Substitutions in a nanobody against a type I restriction-modification specificity protein

The target was a type I restriction modification DNA specificity domain-containing protein from a Sphingobacteriaceae bacterium, possibly a single domain of it. The binder was a nanobody, numbered here sequentially along its chain. All structures and changes in binding came from computation, not measurement.

Target sequence: MLKNKIKTHKIGNKYNQPHFFILNRGRNSGKPSPDWYSNSFVFLADSDDECWHYYYLCQALWQGKYFHQLLIGSVIEFIRIDEFAMALHHANITISQNRADYEEMVGYFKQLDEHQAKLNKQIKLIHQVRQSMVYKMLHK

Starting nanobody: QVQLVESGGGLVQPGGRLRLSCAASGFTFSKSGLQWYRQSPGTERELVAAIRAADGSTDYGDSVKGRFTISRDNAKTTVYLEMNSLKPEDTATYYCSAIAYFRMYWGRGTQVTVSS

Backbone model:
Amino acid sequence: MLKNKIKTHKIGNKYNQPHFFILNRGRNSGKPSPDWYSNSFVFLADSDDECWHYYYLCQALWQGKYFHQLLIGSVIEFIRIDEFAMALHHANITISQNRADYEEMVGYFKQLDEHQAKLNKQIKLIHQVRQSMVYKMLHK
Amino acid sequence: QVQLVESGGGLVQPGGRLRLSCAASGFTFSKSGLQWYRQSPGTERELVAAIRAADGSTDYGDSVKGRFTISRDNAKTTVYLEMNSLKPEDTATYYCSAIAYFRMYWGRGTQVTVSS
């Protein structure tokens, strides 16, 4: 079903349909983005609503590390397009049968993203303080 | 509404330089990938340069590598194309493009003519 909507992206390709990109190499394979990656799939939607739906579904699956079970390769891990398309298709069937639970989970994920952003700012500030202290010590 | 307005095109001699600007509005500029394309009559638009939102990494078409530089200024919501060592083959209409709301948007273009 989704196999016809998911294609390999090459830099410079132009798309008239609503679309998003999916990283297909590395530990973060399956991560969706509105921007392209050098090595990515593209999801070509029939409508804006379908595009938003699959973008957020893919994001939730990636945040939950669902695609880790599909990673292959020993040097640089990757996901095969057919395996990705099948996994996304089956996940969509499941959430369609459990829509309310899925929407509640997405709401919690948004709250977790906000908390994570605050924690990341704190970590960044700690690194900046350490860098500043070392710089001042060495430039006495 | 998404708007992309190119400027800075014109007539220049071979070996010359130009700086194109593209003022953007109507979307979250800092989270959107930005691109320059160009088109000569009778040809398809071809990628000139691209810059990612996430990490600022860039890609260039083979014919412009080393001569052109794409950059972005998120505070001014503007993307630039610095064009050096211009050649007659660089004559084209240059288009600014952005990906916003899962779609590619295009400016009207600015003409660059490199006279031989």

The site on the target comprised a loop from Ile11 to Pro18, a strand from His19 to Phe21, a second loop from Pro34 to Tyr37, and a helical face bearing Asp48, Cys51, Trp52 and Tyr55. The nanobody's framework lay against the first loop, CDR1 and CDR2 met the second, and CDR3 reached the strand and helix. Each mutant was compared with the parent sequence, meaning the best design up to that point.

The first mutant was I51Y+I99S+R103T. The binder's Ile51 grazed target Trp36, Ile99 packed against target Phe21, and Arg103 lay on target Pro18 while forming a salt bridge with Asp48. When these substitutions went in, predicted affinity fell sharply. No reliable pose emerged. Losing both a hydrophobic contact and a charge pair could explain this, though the effects could not be separated.

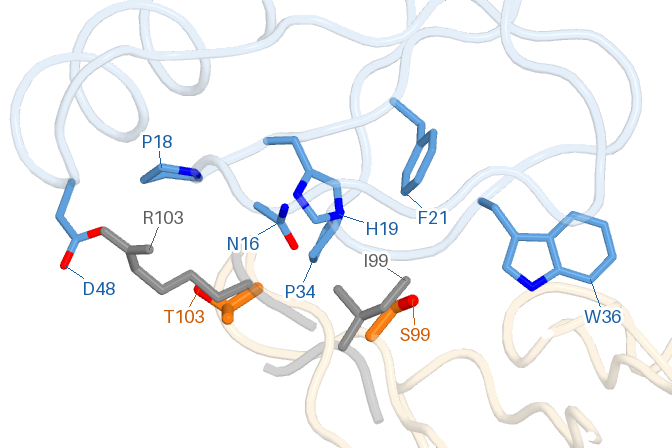
R103T and I99S near target Pro18, Phe21 and Asp48, with old side chains in gray, new ones in orange and target residues in blue. The close-ups each come from a single predicted structure, whose polar contacts are dashed; some don't hold up in repeat predictions, and the text doesn't count them.

M104Q replaced a CDR3 methionine that packed against target Lys14. This mutant's predicted binding underperformed the parent sequence. Gln104 only brushed target Asn13, Lys14, Tyr15 and His19, suggesting that here the polar amide gained too little to repay the lost packing.

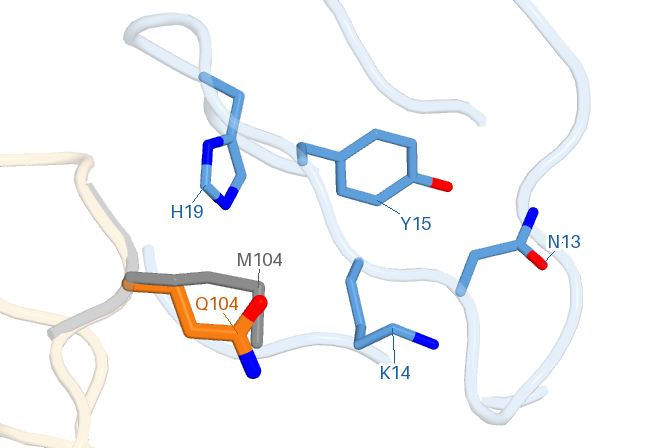
M104Q beside target Asn13, Lys14, Tyr15 and His19.

Next came A53F+D59I+F102V+M104Q. In CDR2, the backbone of Ala53 hydrogen-bonded to target Asp35, and Asp59 rested on target Ile11. In CDR3, Met104 met target Lys14, while Phe102 made backbone hydrogen bonds with target His19 and nestled among His19, Phe20, Pro34, Cys51, Trp52 and Tyr55. Predicted binding deteriorated greatly, and the complex could not be modelled with confidence. Valine may have been too short for that hydrophobic pocket, but the other substitutions could also have contributed.

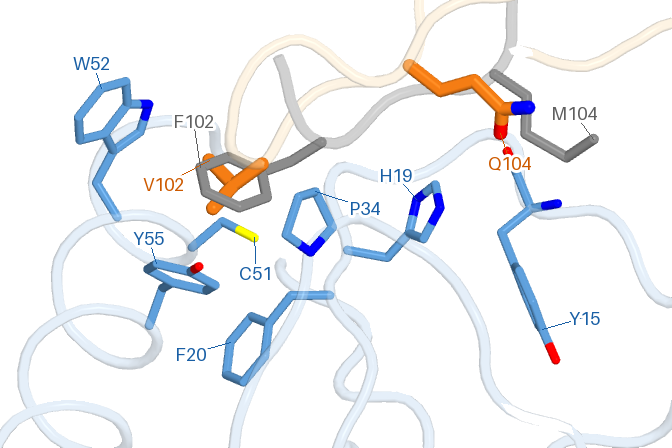
F102V and M104Q with target Tyr15, His19, Pro34, Cys51, Trp52 and Tyr55.

S32A+G33W+A54L+D59Y altered CDR1 and CDR2. The binder's Ser32 and Ala54 skimmed target Asp35, the Gly33 backbone hydrogen-bonded to it, and Asp59 touched target Ile11. Edited this way, the nanobody was expected to bind far less strongly. Its placement became uncertain, perhaps because large side chains crowded a region where the backbone approached the target closely.

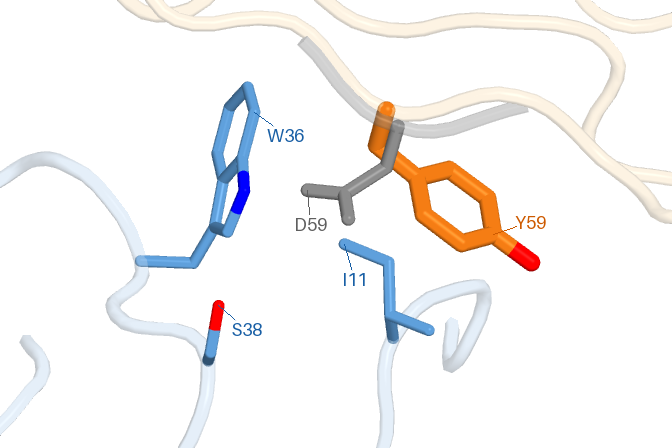
D59Y, overlaid on the parent's pose, near target Ile11, Trp36 and Ser38.

I99L exchanged the CDR3 isoleucine on target Phe21 for its isomer. Due to this substitution, the modelled interaction was reinforced. Leu99 packed against target Trp36 instead. Leucine is similarly hydrophobic but branches farther from the backbone, which probably suited the space between these aromatic residues. I99L entered the parent sequence.

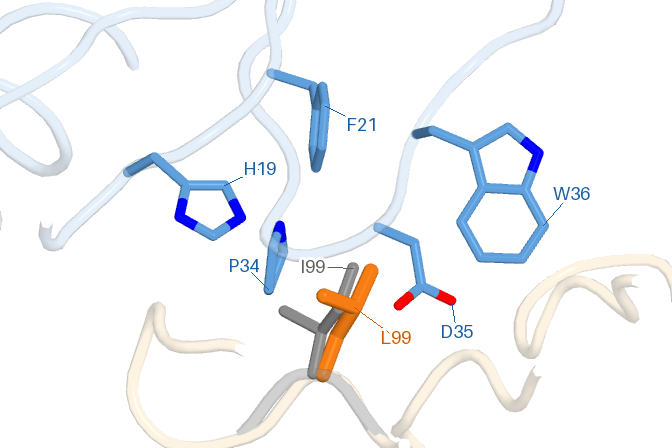
I99L among target His19, Phe21, Pro34, Asp35 and Trp36.

M104Q was then tried on the new parent, where Met104 still leaned on target Lys14. With glutamine in place, predicted affinity fell. Gln104 hydrogen-bonded to the backbone of target Tyr15, and the binder's Leu99 picked up target Phe21. These gains apparently did not offset the loss of methionine's packing in this background.

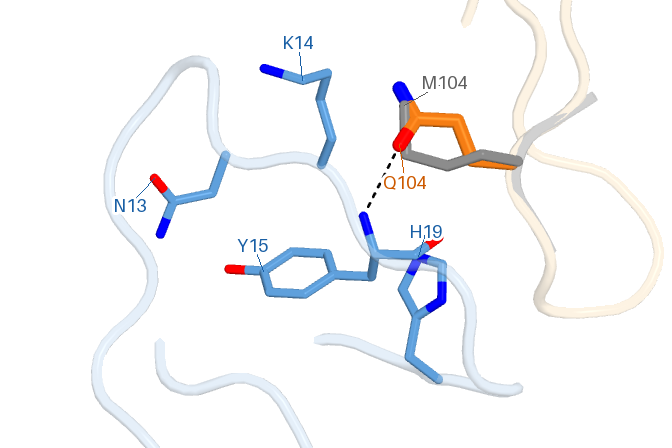
M104Q near target Asn13, Lys14, Tyr15 and His19.

K31T+S32A+L34M+F102L combined CDR1 and CDR3 substitutions. The binder's Lys31 and Ser32 lightly touched target Asp35, Leu34 grazed target Trp36, and Phe102 occupied the pocket beside target His19. In the prediction, this mutant outperformed the parent sequence. Thr31 and Ala32 remained peripheral, Met34 made no lasting contact, and Leu99 now packed on target Asp35. Leu102 kept the backbone-to-backbone bond with target His19 and the packing on Pro34, Cys51, Trp52 and Tyr55, although it touched less of the strand. The pocket thus seemed not to require an aromatic ring, but no single substitution could be credited. All four were carried forward.

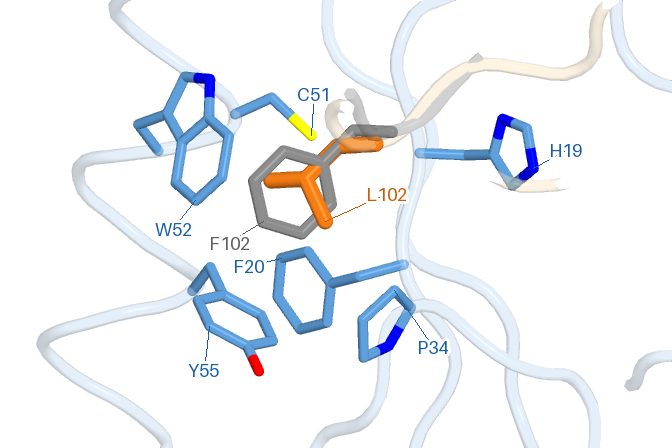
F102L with target His19, Phe20, Pro34, Cys51, Trp52 and Tyr55.

In A32S+L99D+L102M, the binder gave up Ala32 at the edge of target Asp35, Leu99 packed against that same aspartate, and Leu102 in the pocket. Computed binding deteriorated relative to the parent sequence. Met102 regained packing on target His19 and Phe20, but Ser32 lost touch and Asp99 only brushed its surroundings. Placing a carboxylate near target Asp35, where a hydrophobic side chain had been, was the likeliest cost.

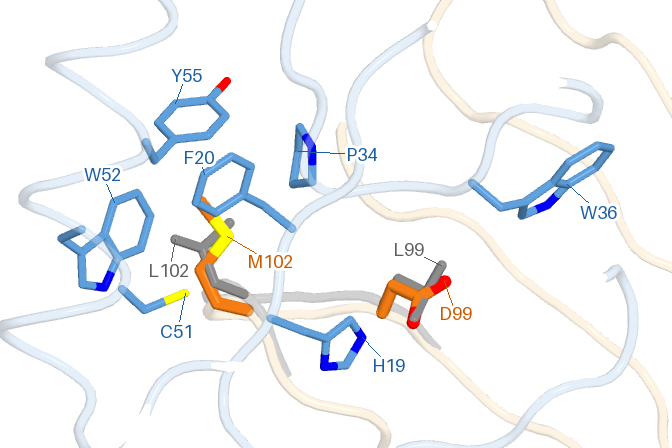
L102M and L99D near target His19, Phe20, Pro34, Trp36 and Trp52.

G56Y+S57V+M104Q changed two CDR2 residues that had no persistent target contact, along with the methionine on target Lys14. So edited, the nanobody was predicted to bind more strongly. Tyr56 stayed off the target, Val57 grazed target Trp36, and Gln104 again bonded to the target's Tyr15 backbone. The binder's Arg52 gained packing on target Asp35, while hydrogen bonds from Gly33 to target Asp35 and from Arg52 to target Trp36 disappeared. These contacts did not explain the gain well. Since M104Q alone had twice been unfavorable, either its companions outweighed it or its effect depended on background. All three joined the parent sequence.

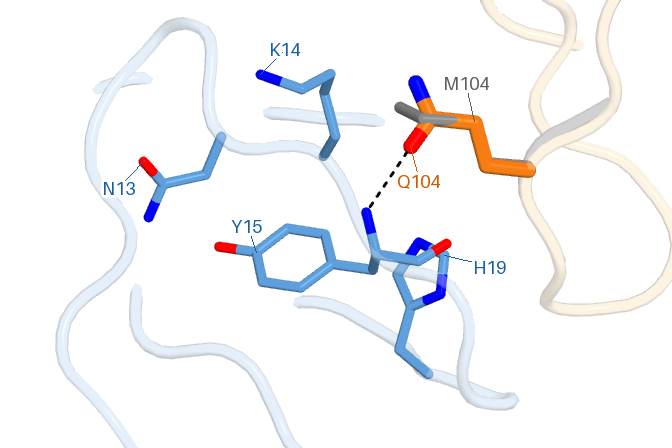
M104Q alongside target Asn13, Lys14, Tyr15 and His19.

G33P+L99R+Q104L replaced the binder's Gly33 near target Asp35, Leu99 against target Phe21, Asp35 and Trp36, and Gln104 bonded to target Tyr15. Through these substitutions, the predicted interaction was severely undermined. No dependable pose was found. Proline may have distorted CDR1, and arginine would have brought a long, charged side chain into a largely aromatic patch.

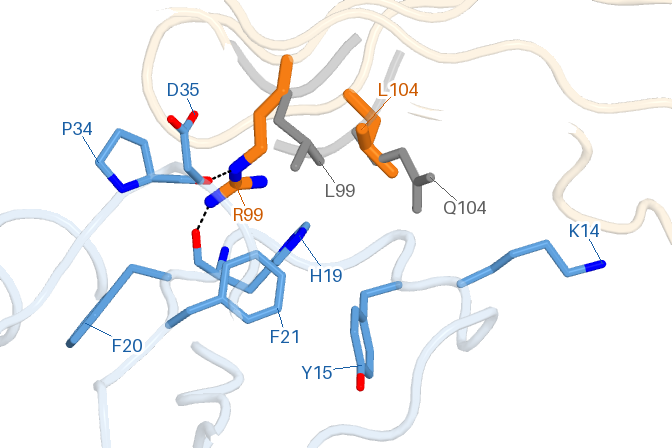
L99R and Q104L near target Lys14, Tyr15, Phe21 and Asp35.

V57A trimmed a CDR2 side chain that just reached target Trp36. When alanine went in, predicted affinity held. Ala57 still grazed that tryptophan, and the hydrogen bonds from the binder's Gly33 and Arg52 returned. Neither those bonds nor valine's extra bulk appeared decisive, and the parent kept Val57.

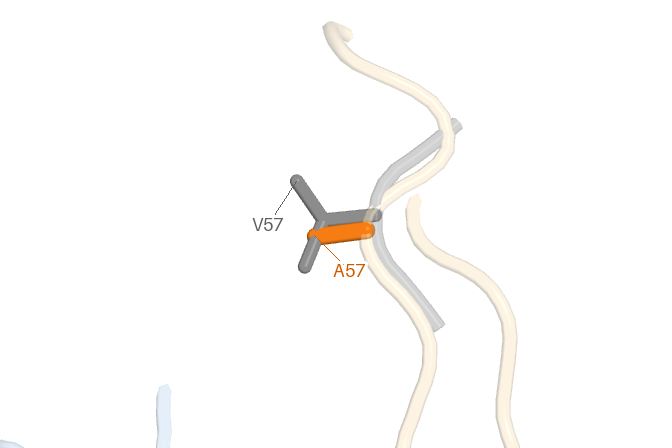
V57A, with no target residue close enough to be drawn.

A32V+I51T+R103L altered the binder's Ala32 and Ile51, in glancing contact with target Asp35 and Trp36 respectively, and Arg103, paired with target Asp48. The mutant's computed binding fell far short of the parent sequence, with no trustworthy pose. Leucine could not form the salt bridge, although changing Ile51, which usually faces the nanobody's core, may also have mattered.

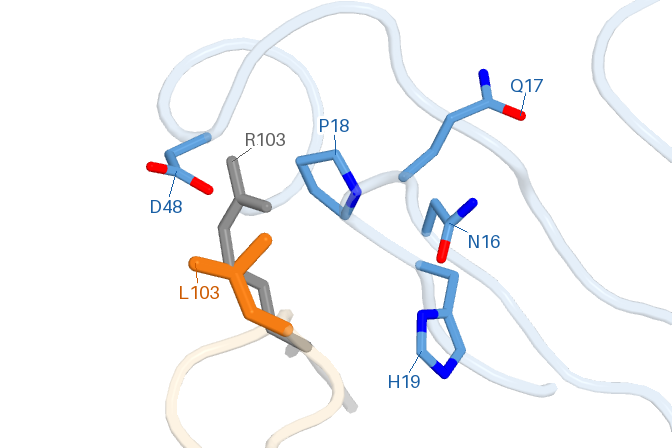
R103L, overlaid on the parent's pose, near target Gln17, Pro18 and Asp48.

A50S+L102Y+R103L+Q104Y replaced the binder's Ala50, which packed on target Trp36, and the CDR3 run that filled the pocket, paired with target Asp48 and bonded to target Tyr15. Predicted binding deteriorated steeply. The nanobody could not be placed reliably, plausibly because several neighboring anchors changed at once.

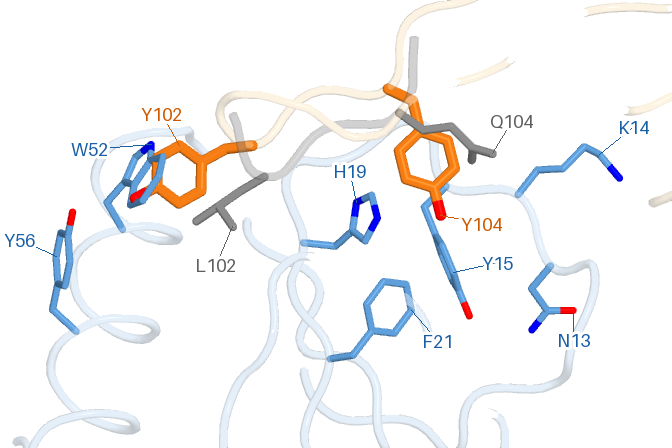
L102Y and Q104Y, overlaid on the parent's pose, near target Lys14, Tyr15, His19 and Trp52.

R103N changed only the arginine that lay on target Pro18 and paired with Asp48. With this substitution, the nanobody was expected to bind much less strongly. Asn103 made no stable contact with the target. This isolated the position's importance and suggested that a short, neutral side chain could not replace arginine's reach and charge.

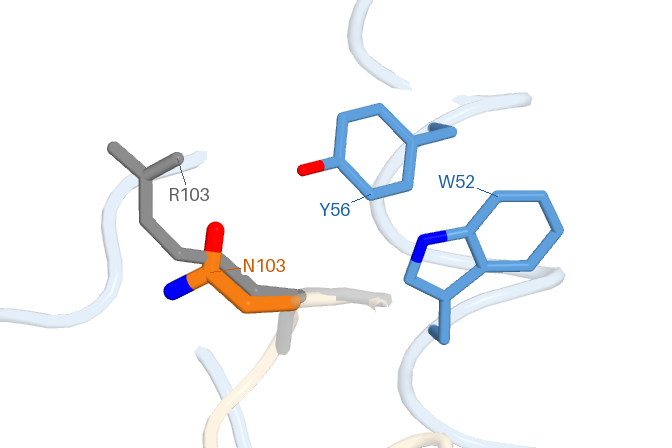
R103N, with the parent overlaid on the mutant's pose, near target Trp52 and Tyr56.

A50Y+D59W+L102I+Q104L involved the binder's Ala50 on target Trp36, Asp59 on target Ile11 and Trp36, Leu102 in the pocket, and Gln104 at target Tyr15. Due to these substitutions, the modelled interaction was greatly weakened, leaving no convincing pose. Two new rings may have crowded target Trp36, and isoleucine, branched near the backbone like valine, may have fitted the pocket poorly.

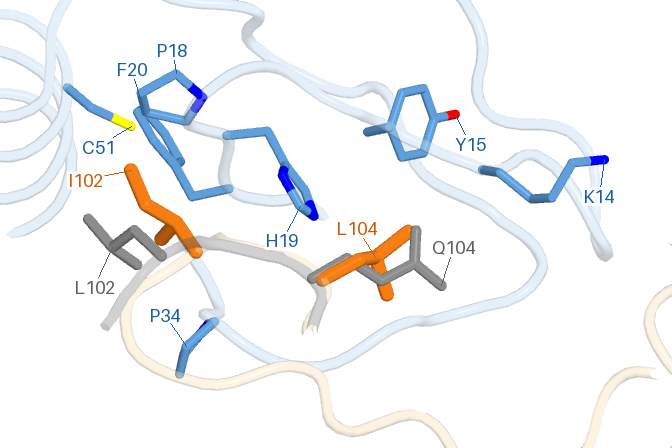
L102I and Q104L, overlaid on the parent's pose, near target Tyr15, His19, Phe20 and Cys51.

R52H+L99Y+R103Y replaced the binder's Arg52, which lay along target Asp35, Trp36 and Tyr37, Leu99 between target Phe21 and Trp36, and Arg103 at target Asp48. When these went in, predicted affinity dropped sharply. Yet contacts were plentiful: His52 hydrogen-bonded to target Asp35 and Trp36, Tyr99 to the target's Asn13 backbone, and Tyr103 to target Asp48. The salt bridge was gone, however, as was framework Arg45's packing on target Lys14. Neutral hydrogen bonds seemed a poor exchange for the charge pair.

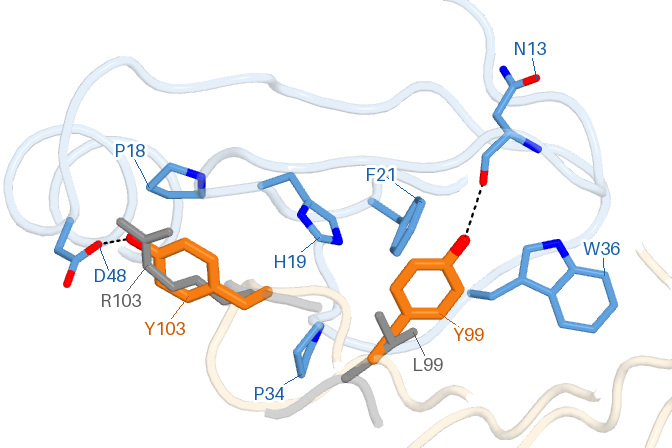
L99Y and R103Y with target Asn13, Pro18, Phe21, Trp36 and Asp48.

L99I+L102F+R103Y restored the starting residues at the binder's Phe21-facing and pocket positions, and replaced the arginine paired with target Asp48. This mutant's predicted binding underperformed the parent sequence by a wide margin. Ile99 packed only on target Phe21, Phe102 filled the pocket, and Tyr103 lay on target Gln17 and Pro18 while hydrogen-bonding to Asp48. The missing salt bridge was again a likely cause, perhaps compounded by undoing I99L.

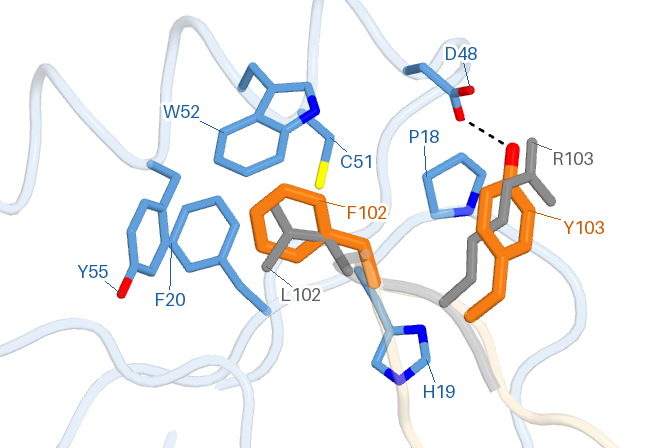
L102F and R103Y with target Pro18, His19, Asp48, Trp52 and Tyr55.

The best design overall carried K31T+S32A+L34M+G56Y+S57V+I99L+F102L+M104Q. It was predicted to bind far better than the starting nanobody, with a confidently modelled interface.

Final nanobody: QVQLVESGGGLVQPGGRLRLSCAASGFTFSTAGMQWYRQSPGTERELVAAIRAADYVTDYGDSVKGRFTISRDNAKTTVYLEMNSLKPEDTATYYCSALAYLRQYWGRGTQVTVSS

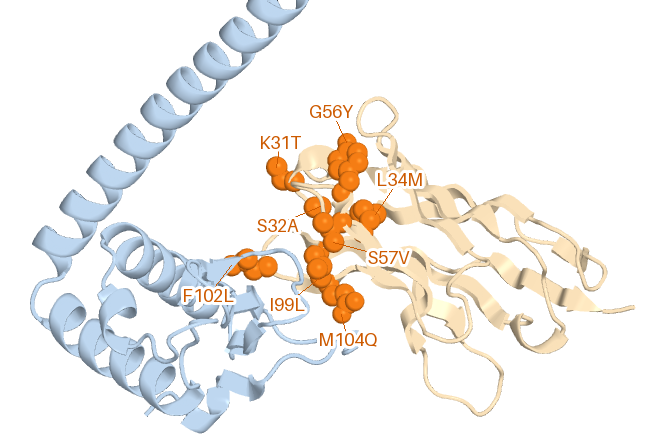
The final complex, with the target in pale blue, the binder in pale orange and the side chains that differ from the start as orange spheres.

Against this target, the predictions favored an interface anchored by CDR3. Position 103 called for arginine, lying on target Pro18 and pairing with Asp48; every mutant that replaced it fared far worse. Position 99 favored leucine against target Phe21, Asp35 and Trp36, while polar or charged residues there appeared only in unfavorable mutants. Position 102 suited a hydrophobic side chain such as leucine or phenylalanine in the pocket of target Pro34, Cys51, Trp52 and Tyr55, with its backbone bonded to His19. Position 104 accommodated methionine on target Lys14 or glutamine bonded to target Tyr15, though glutamine was no gain on its own.

Around this core, the favored design retained framework Tyr37, Arg45, Leu47 and Trp106 along the target's Ile11 to Lys14 stretch, and Ala50, Arg52, Ala53 and Asp59 around target Asp35 and Trp36. On the weaker evidence of combined substitutions, the predictions argued against bulky residues at binder positions 33, 50, 53, 54 and 59, and against valine, isoleucine or tyrosine at 102. Added hydrogen bonds were not, by themselves, a sign of better predicted binding.